# Recognising NudC with a nanobody

A surface that mixes charged groups with aromatic and aliphatic side chains sets a binder two tasks at once. It must cover the nonpolar atoms closely, and it must find partners for the polar groups it takes out of water. The Nudix hydrolase domain of the NAD-capped RNA hydrolase NudC from Vibrio atlanticus presents such a surface, here to a nanobody of 123 residues.

Target sequence: PRIFPCIIVAVRNDNKILLAQHPRHKTGMYTVIAGFLEVGETLEQCVAREVKEETGIDVSNIRYFGSQPWAFPSSMMMAFLADYAGGTLKPDYSELSDAQWFDVTSLPDVAPVGTIARQLIENT

Starting nanobody: EVQLVESGGGLVQPGGSLTLSCAASGFTFSHSAMAWYRQAPGKKRELVAYIGSRGTIEYMDSVKGRFTISRDNAKNSVYLQMNSLRAEDTAVYYCAKLTPVLGDSGYGIVAYWGQGTLVTVSS

Backbone model:
Amino acid sequence: PRIFPCIIVAVRNDNKILLAQHPRHKTGMYTVIAGFLEVGETLEQCVAREVKEETGIDVSNIRYFGSQPWAFPSSMMMAFLADYAGGTLKPDYSELSDAQWFDVTSLPDVAPVGTIARQLIENT
Amino acid sequence: EVQLVESGGGLVQPGGSLTLSCAASGFTFSHSAMAWYRQAPGKKRELVAYIGSRGTIEYMDSVKGRFTISRDNAKNSVYLQMNSLRAEDTAVYYCAKLTPVLGDSGYGIVAYWGQGTLVTVSS
């Protein structure tokens, strides 16, 4: 396909946001959770599945925030907000360098200004 | 560390067949989207076939009906069965793991690459 559907999601637990760090980032930047849509699931199901697979966290109140096309490989990033609904944070260290709840008033280095990931973080 | 090791490339006549294999390690293979890309001399690397972790499969138009991508999660392996090969299929074929994360140019998709395996189709 010319465009791959995928999700990104900002998960809130009160004044904290769930952020993850991937080993390929040169700067050690933290960002929201992302994943590719699979056949047979809705976007909201994809959000729940990816958060659970990567971090062990259950979510509720999944709601659409916006979208951003991306060029390589061609994809549509569909952005969501979600609320913590249970589970204990267990980062998938085979995929992630780290995952943590961060206080929204004390964020680590995050996505560049102008990206939909930054807009998600700013609007949680 | 993500490692992807391709094998199965070689010289084949037009109309022939090859099976490419990619052995993967260093990540949760069963949760990852995988792909085959190819790069012919002087051309950009292009997506050939994609396989999602839960059954999504896509092909570039020129290989539909001739190539089949598959995966074996028990063996951490992805395969590309190439049939009815043509001279234009000559390229280095790369196995790739695709991860939607922040890349060098901002948020997007990162590809982890193998070393590649050469496929040459000529008489």

Every structure and every verdict on binding here comes from computation, not experiment. Each candidate is made from, and compared with, the best design so far, called the parent. Numbering is sequential along each chain and follows no antibody scheme. Residues belong to the nanobody unless marked as the target's.

## The flank and tip of CDR3

The substitution Ala111→Asp, near the end of the third binding loop, CDR3, leaves computed binding about the same. Alanine already uses its backbone to hydrogen-bond to target Arg24, and aspartate adds packing and a salt bridge to that residue. Exposed ion pairs often gain little over hydration, and the loss of Leu102's contacts with target His25 may offset any benefit.

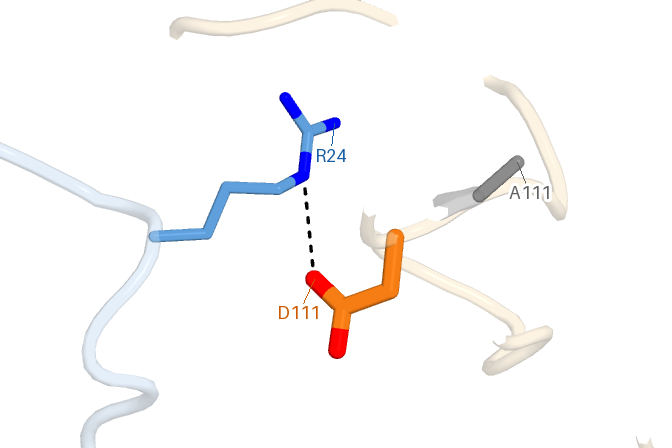
Ala111→Asp beside target Arg24, with the old side chain gray, the new one orange and target residues blue. Only one of the repeated predictions is pictured each time, with dashes for its possible hydrogen bonds; the text follows the consensus of the predictions, so the two can differ.

With Ser105→Phe, in the middle of CDR3, computed binding hardly moves. Serine only grazes target Trp70, and the much larger ring does no more, so the parent stays.

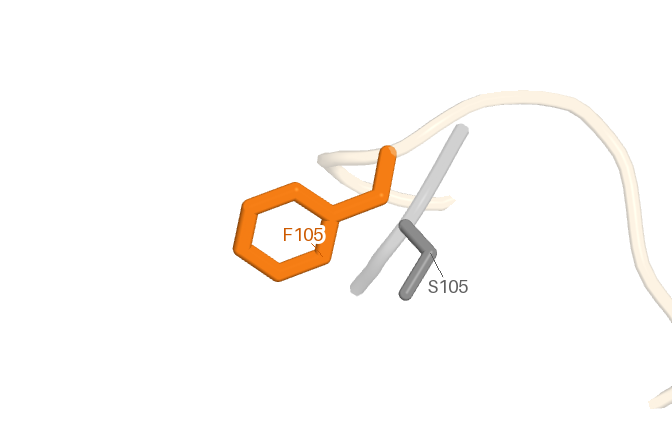
Ser105→Phe, with no target residue near enough to draw.

The next candidate pairs Leu102→His with Ser105→Trp, and computed binding holds level. Leucine lies against target His25, Met29, Ala111 and Pro112. Histidine keeps the backbone hydrogen bond to target His25 but rests on target Ile8, Trp70, Thr115 and Ala117, apparently an even trade. Trp105 finds no lasting partner, and neither substitution is kept.

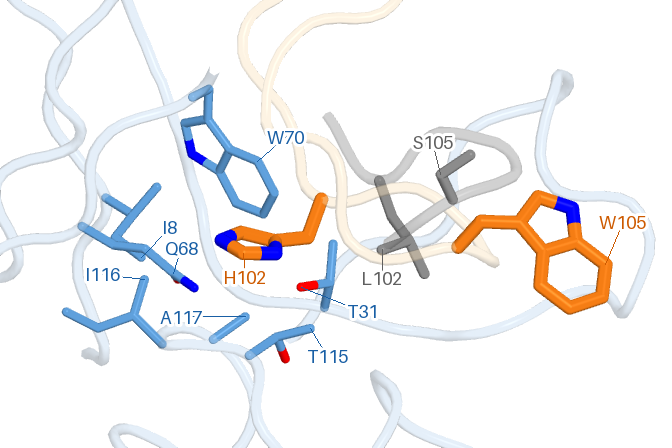
Leu102→His and Ser105→Trp, with target residues including Ile8, Trp70, Thr115 and Ala117.

On Leu102→Gln, computed binding goes up slightly. The backbone bond to target His25 survives, while leucine's broad packing gives way to contact with target Thr31. An amide may suit this partly polar spot, although the contacts alone do not explain the gain. This candidate becomes the parent.

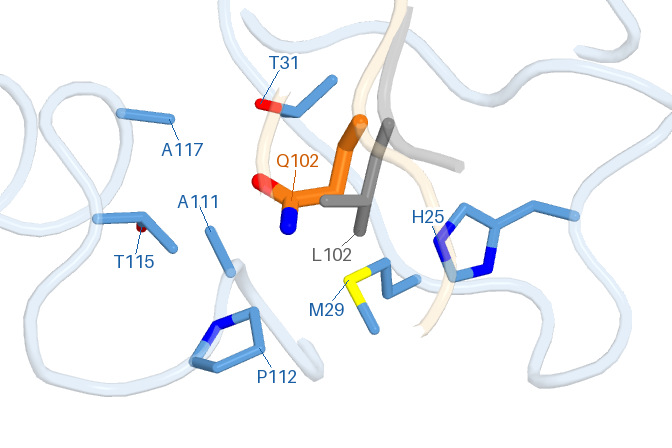
Leu102→Gln among target residues including His25, Met29, Thr31 and Pro112.

## CDR1, CDR2 and the acidic patches

When Phe27→Ser in CDR1 is combined with Ala111→Trp in CDR3, computed binding goes down sharply. In the parent, Phe27 just brushes target Ser94 and Glu95, and the Ala111 backbone bonds to target Arg24. The candidate has no reliably predicted pose. Removing phenylalanine could unsettle CDR1, or tryptophan could crowd the interface, but the two effects cannot be separated.

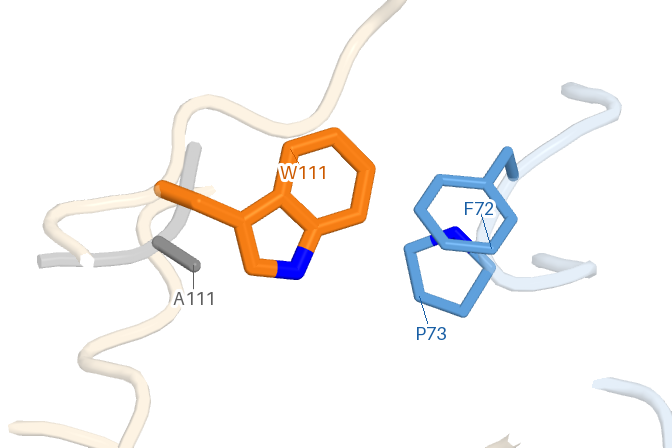
Ala111→Trp with target Phe72 and Pro73.

Gly55→Val in CDR2, together with Gly106→Trp in CDR3, makes little difference to computed binding. Valine retains glycine's backbone hydrogen bond to target Glu38 and adds packing against target Val39. Position 106 still only skims the surface near target Trp70, and Ala111 loses its bond to target Arg24. The parent is retained.

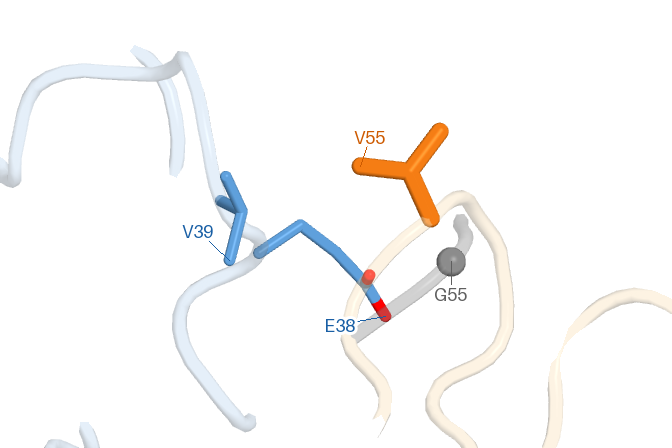
Gly55→Val beside target Glu38 and Val39.

After Arg54→Tyr in CDR2, computed binding goes down by a large margin. Arginine forms a salt bridge with target Glu53, bonds through its backbone to target Glu38, and lies against both that glutamate and the like-charged target Arg49. The tyrosine candidate cannot be placed with confidence. A neutral ring plausibly fails to replace a flexible cation between these carboxylates.

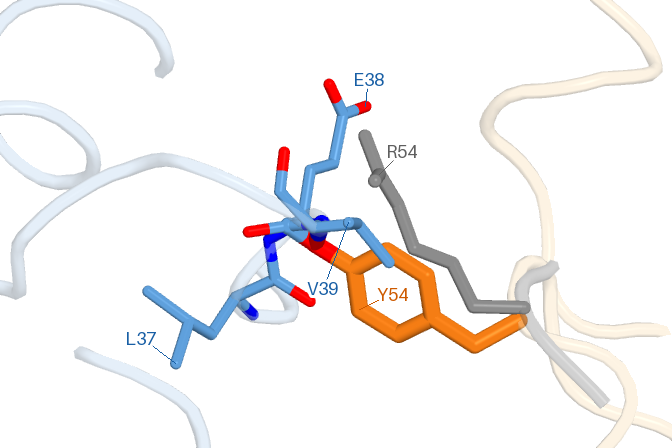
Arg54→Tyr, with the old binder laid onto the new pose and target Leu37, Glu38 and Val39 drawn.

## The middle of CDR3

Computed binding is essentially unchanged by Val101→Tyr with Asp104→Met. Valine contacts target His22, whereas tyrosine also reaches target Thr31 and His25, hydrogen-bonding to the latter. Methionine settles against target Met29, where aspartate made only glancing contact nearby. Losses elsewhere, including Gly55's bond to target Glu38 and Asp61's salt bridge to target Arg2, may cancel these additions.

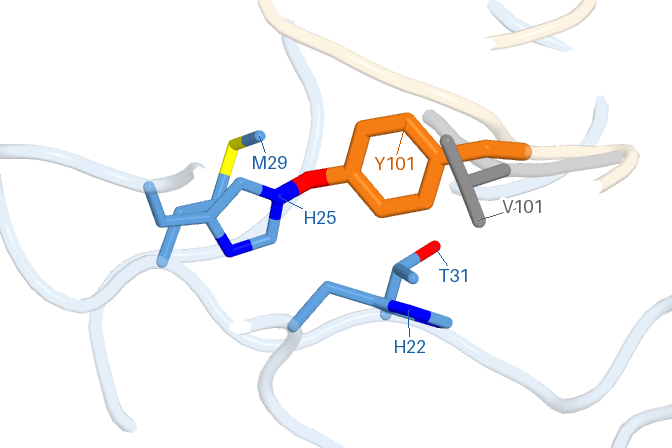
Val101→Tyr with target His22, His25, Met29 and Thr31.

Ser105→Tyr leaves computed binding roughly where it was. Unlike serine, tyrosine fits against target Trp70, Pro112 and Thr115 and hydrogen-bonds to the backbone of target Val113. However, Gly55 loses its bond to target Glu38, and Val110 leaves target Arg24. No candidate with an aromatic residue at 105 shows a net benefit, even when the ring finds partners.

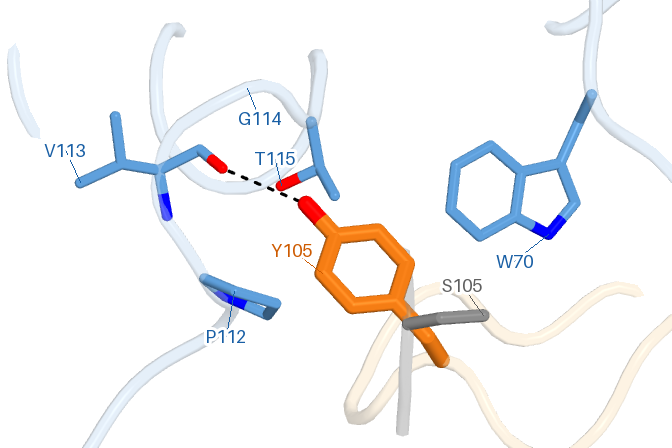
Ser105→Tyr with target Trp70 and the target segment from Pro112 to Thr115.

For Gly103→Ser, computed binding stays flat. Glycine is only loosely in touch with target His25, and serine adds an equally faint contact with target Met29. Asp104 gains a hydrogen bond to target Thr27, but Tyr50 loses its packing against target Phe4, among other shifts. None of these three candidates displaces the parent.

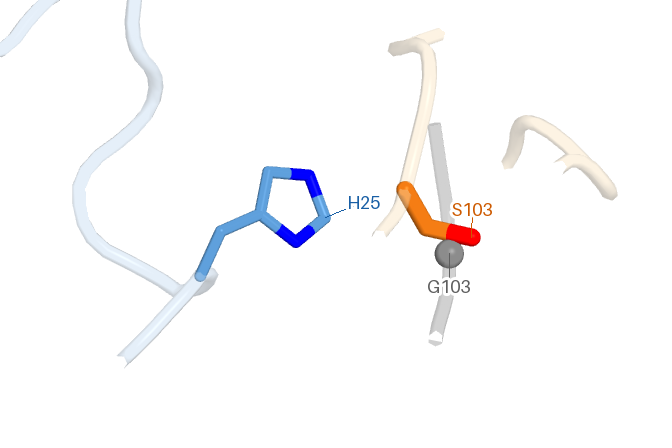
Gly103→Ser beside target His25.

## CDR2 and the start of CDR3

Arg54→Glu reverses a charge in CDR2, and computed binding goes down steeply. No dependable pose emerges. In the parent's geometry, the salt bridge would be lost and a carboxylate would face target Glu38 and Glu53. The result suggests that these acids matter more at this position than the neighbouring target Arg49.

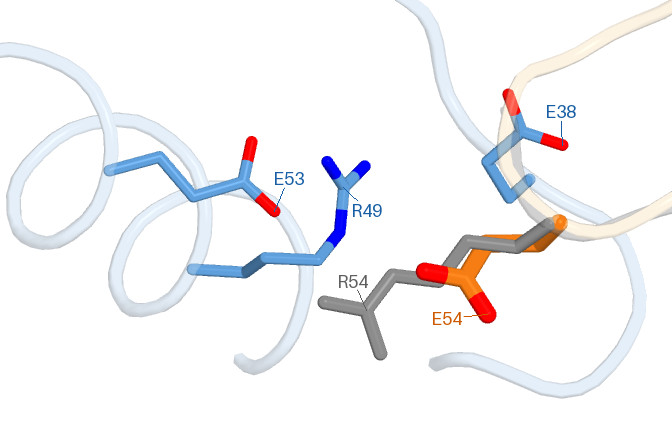
Arg54→Glu with target Glu38, Arg49 and Glu53.

With Leu98→Arg, early in CDR3, computed binding goes down. Arginine keeps leucine's contact with target Phe36 and extends to target Pro73, while Ile109 loses its hold on both. The likely cost is that a charged group displaces a well-suited aliphatic neighbour from a nonpolar patch.

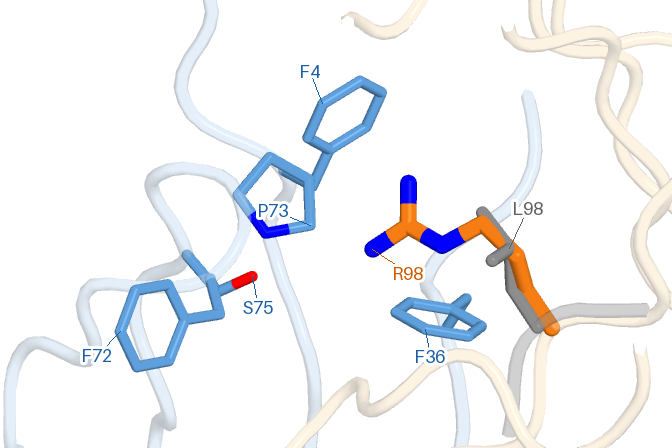
Leu98→Arg among target Phe4, Phe36, Phe72, Pro73 and Ser75.

The CDR2 pair Ser53→His and Arg54→Tyr sends computed binding far down. The parent's Ser53 holds target Glu38 through both backbone and hydroxyl, next to the Arg54 salt bridge, but the candidate's pose is too uncertain to interpret. Since Arg54→Tyr alone causes a large drop, histidine's own effect is unknown. The parent still carries only Leu102→Gln.

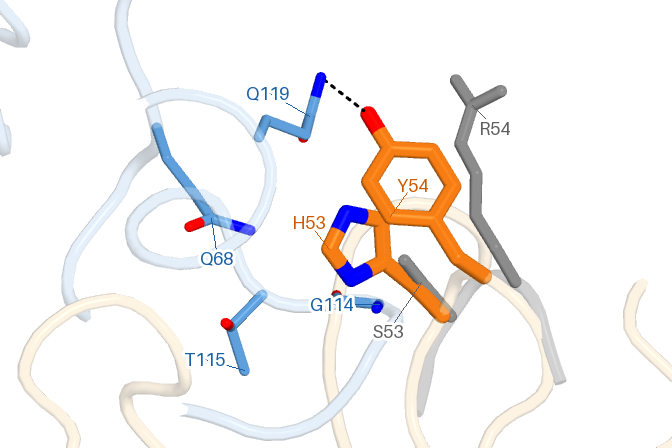
Ser53→His and Arg54→Tyr, with the old binder laid onto the new pose and target Gln68, Gly114, Thr115 and Gln119 drawn.

When Thr99→Val and Pro100→Leu enter CDR3 together, computed binding goes up greatly. Proline covers target Ala34, Gly35 and Phe36, and leucine keeps these contacts while reaching target Cys6. Position 99 remains marginal, with valine just grazing target Phe36. Nearby, Val101 shifts from target His22 to target Arg24 and His25.

Leucine may fill this nonpolar site better, and removing proline's ring may let the loop resettle. Contact with target Cys6 is unlikely to be the whole reason, because proline also makes it in two earlier candidates that bring no gain. Neither substitution is tested alone, so they share the credit, and both pass into the new parent.

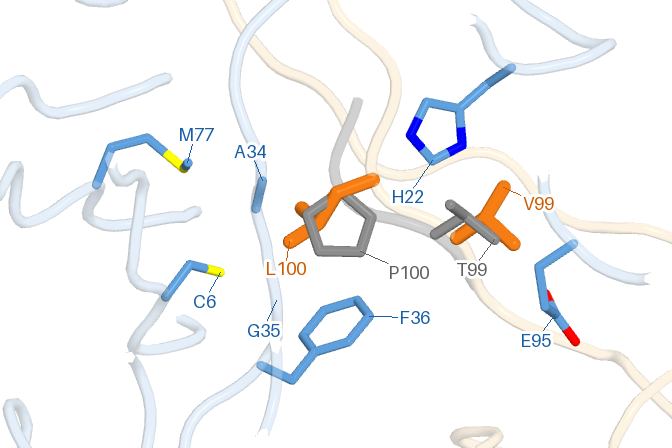
Thr99→Val and Pro100→Leu, with target residues including Cys6, Ala34, Gly35 and Phe36.

## The rim and the target's strands

Glu58→Tyr, at the end of CDR2, has no appreciable effect on computed binding. Either side chain rests against target Pro1, suggesting a tolerant position at the rim. Tyr107 loses a backbone bond to target Trp70, and the substitution is not adopted.

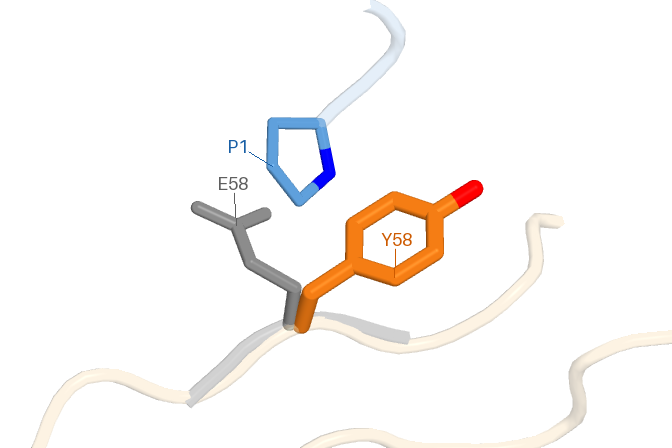
Glu58→Tyr beside target Pro1.

Tyr107→Phe removes a hydroxyl from CDR3, and computed binding goes up a little. Tyrosine lies against target Ile8, Ala34 and Met77, hydrogen-bonding to target Thr31, to the backbone of target Val32 and, through its own backbone, to target Trp70. Phenylalanine gives up these bonds, keeps the packing and extends it to target Thr31 and Val32. Gln102 now hydrogen-bonds to target Thr31, and the Ser105 backbone to target Gln68. Perhaps the hydroxyl's bonds did not quite repay the cost of taking it out of water. The substitution is kept.

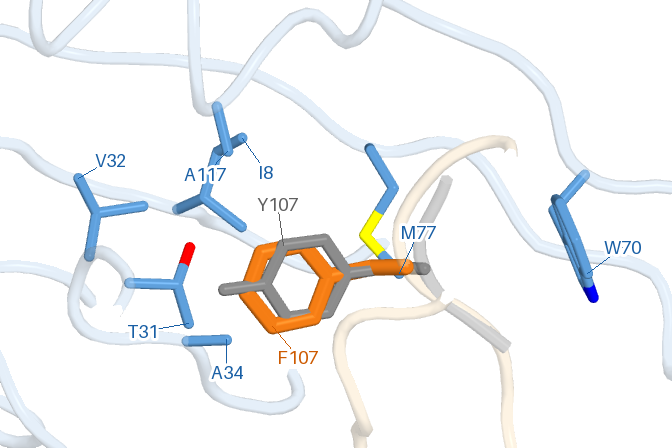
Tyr107→Phe among target residues including Ile8, Thr31, Val32, Ala34 and Met77.

## The interface as a whole

The best design overall carries Thr99→Val, Pro100→Leu, Leu102→Gln and Tyr107→Phe. Its computed binding is far above that of the starting nanobody, and its interface is predicted with confidence.

Final nanobody: EVQLVESGGGLVQPGGSLTLSCAASGFTFSHSAMAWYRQAPGKKRELVAYIGSRGTIEYMDSVKGRFTISRDNAKNSVYLQMNSLRAEDTAVYYCAKLVLVQGDSGFGIVAYWGQGTLVTVSS

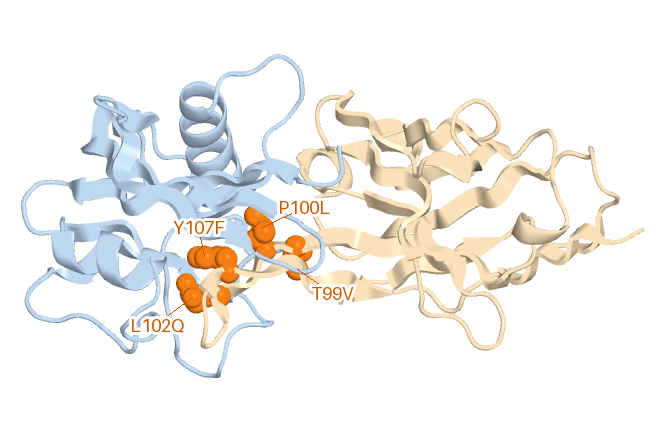
The final complex, with the target pale blue, the nanobody pale orange and the side chains that differ from the start as orange spheres.

The predictions favor nonpolar CDR3 side chains over the target's strands. Leu98 and Ile109 cover target Phe36, Leu100 reaches from there to target Cys6, and Phe107 sits against target Ile8 and Met77. The aliphatic pair at 99 and 100 gives the largest computed gain, with small ones from an unhydroxylated ring at 107 and a neutral amide at 102.

Around this core, the favored design meets the target's acids with hydrogen-bond donors and cations. Ser53, Thr56 and the CDR2 backbone surround target Glu38, while Arg54 pairs with target Glu53. Thr28 bonds to target Asp92 and Ser94, and Lys97 pairs with target Glu95, although no candidate tests these two positions.

The predictions argue against tyrosine or glutamate at 54, arginine at 98, and serine at 27 combined with tryptophan at 111. They offer no reward for the bulkier side chains tried from 103 to 106. What they favor is close nonpolar packing in the centre, with the polar contacts around it left intact.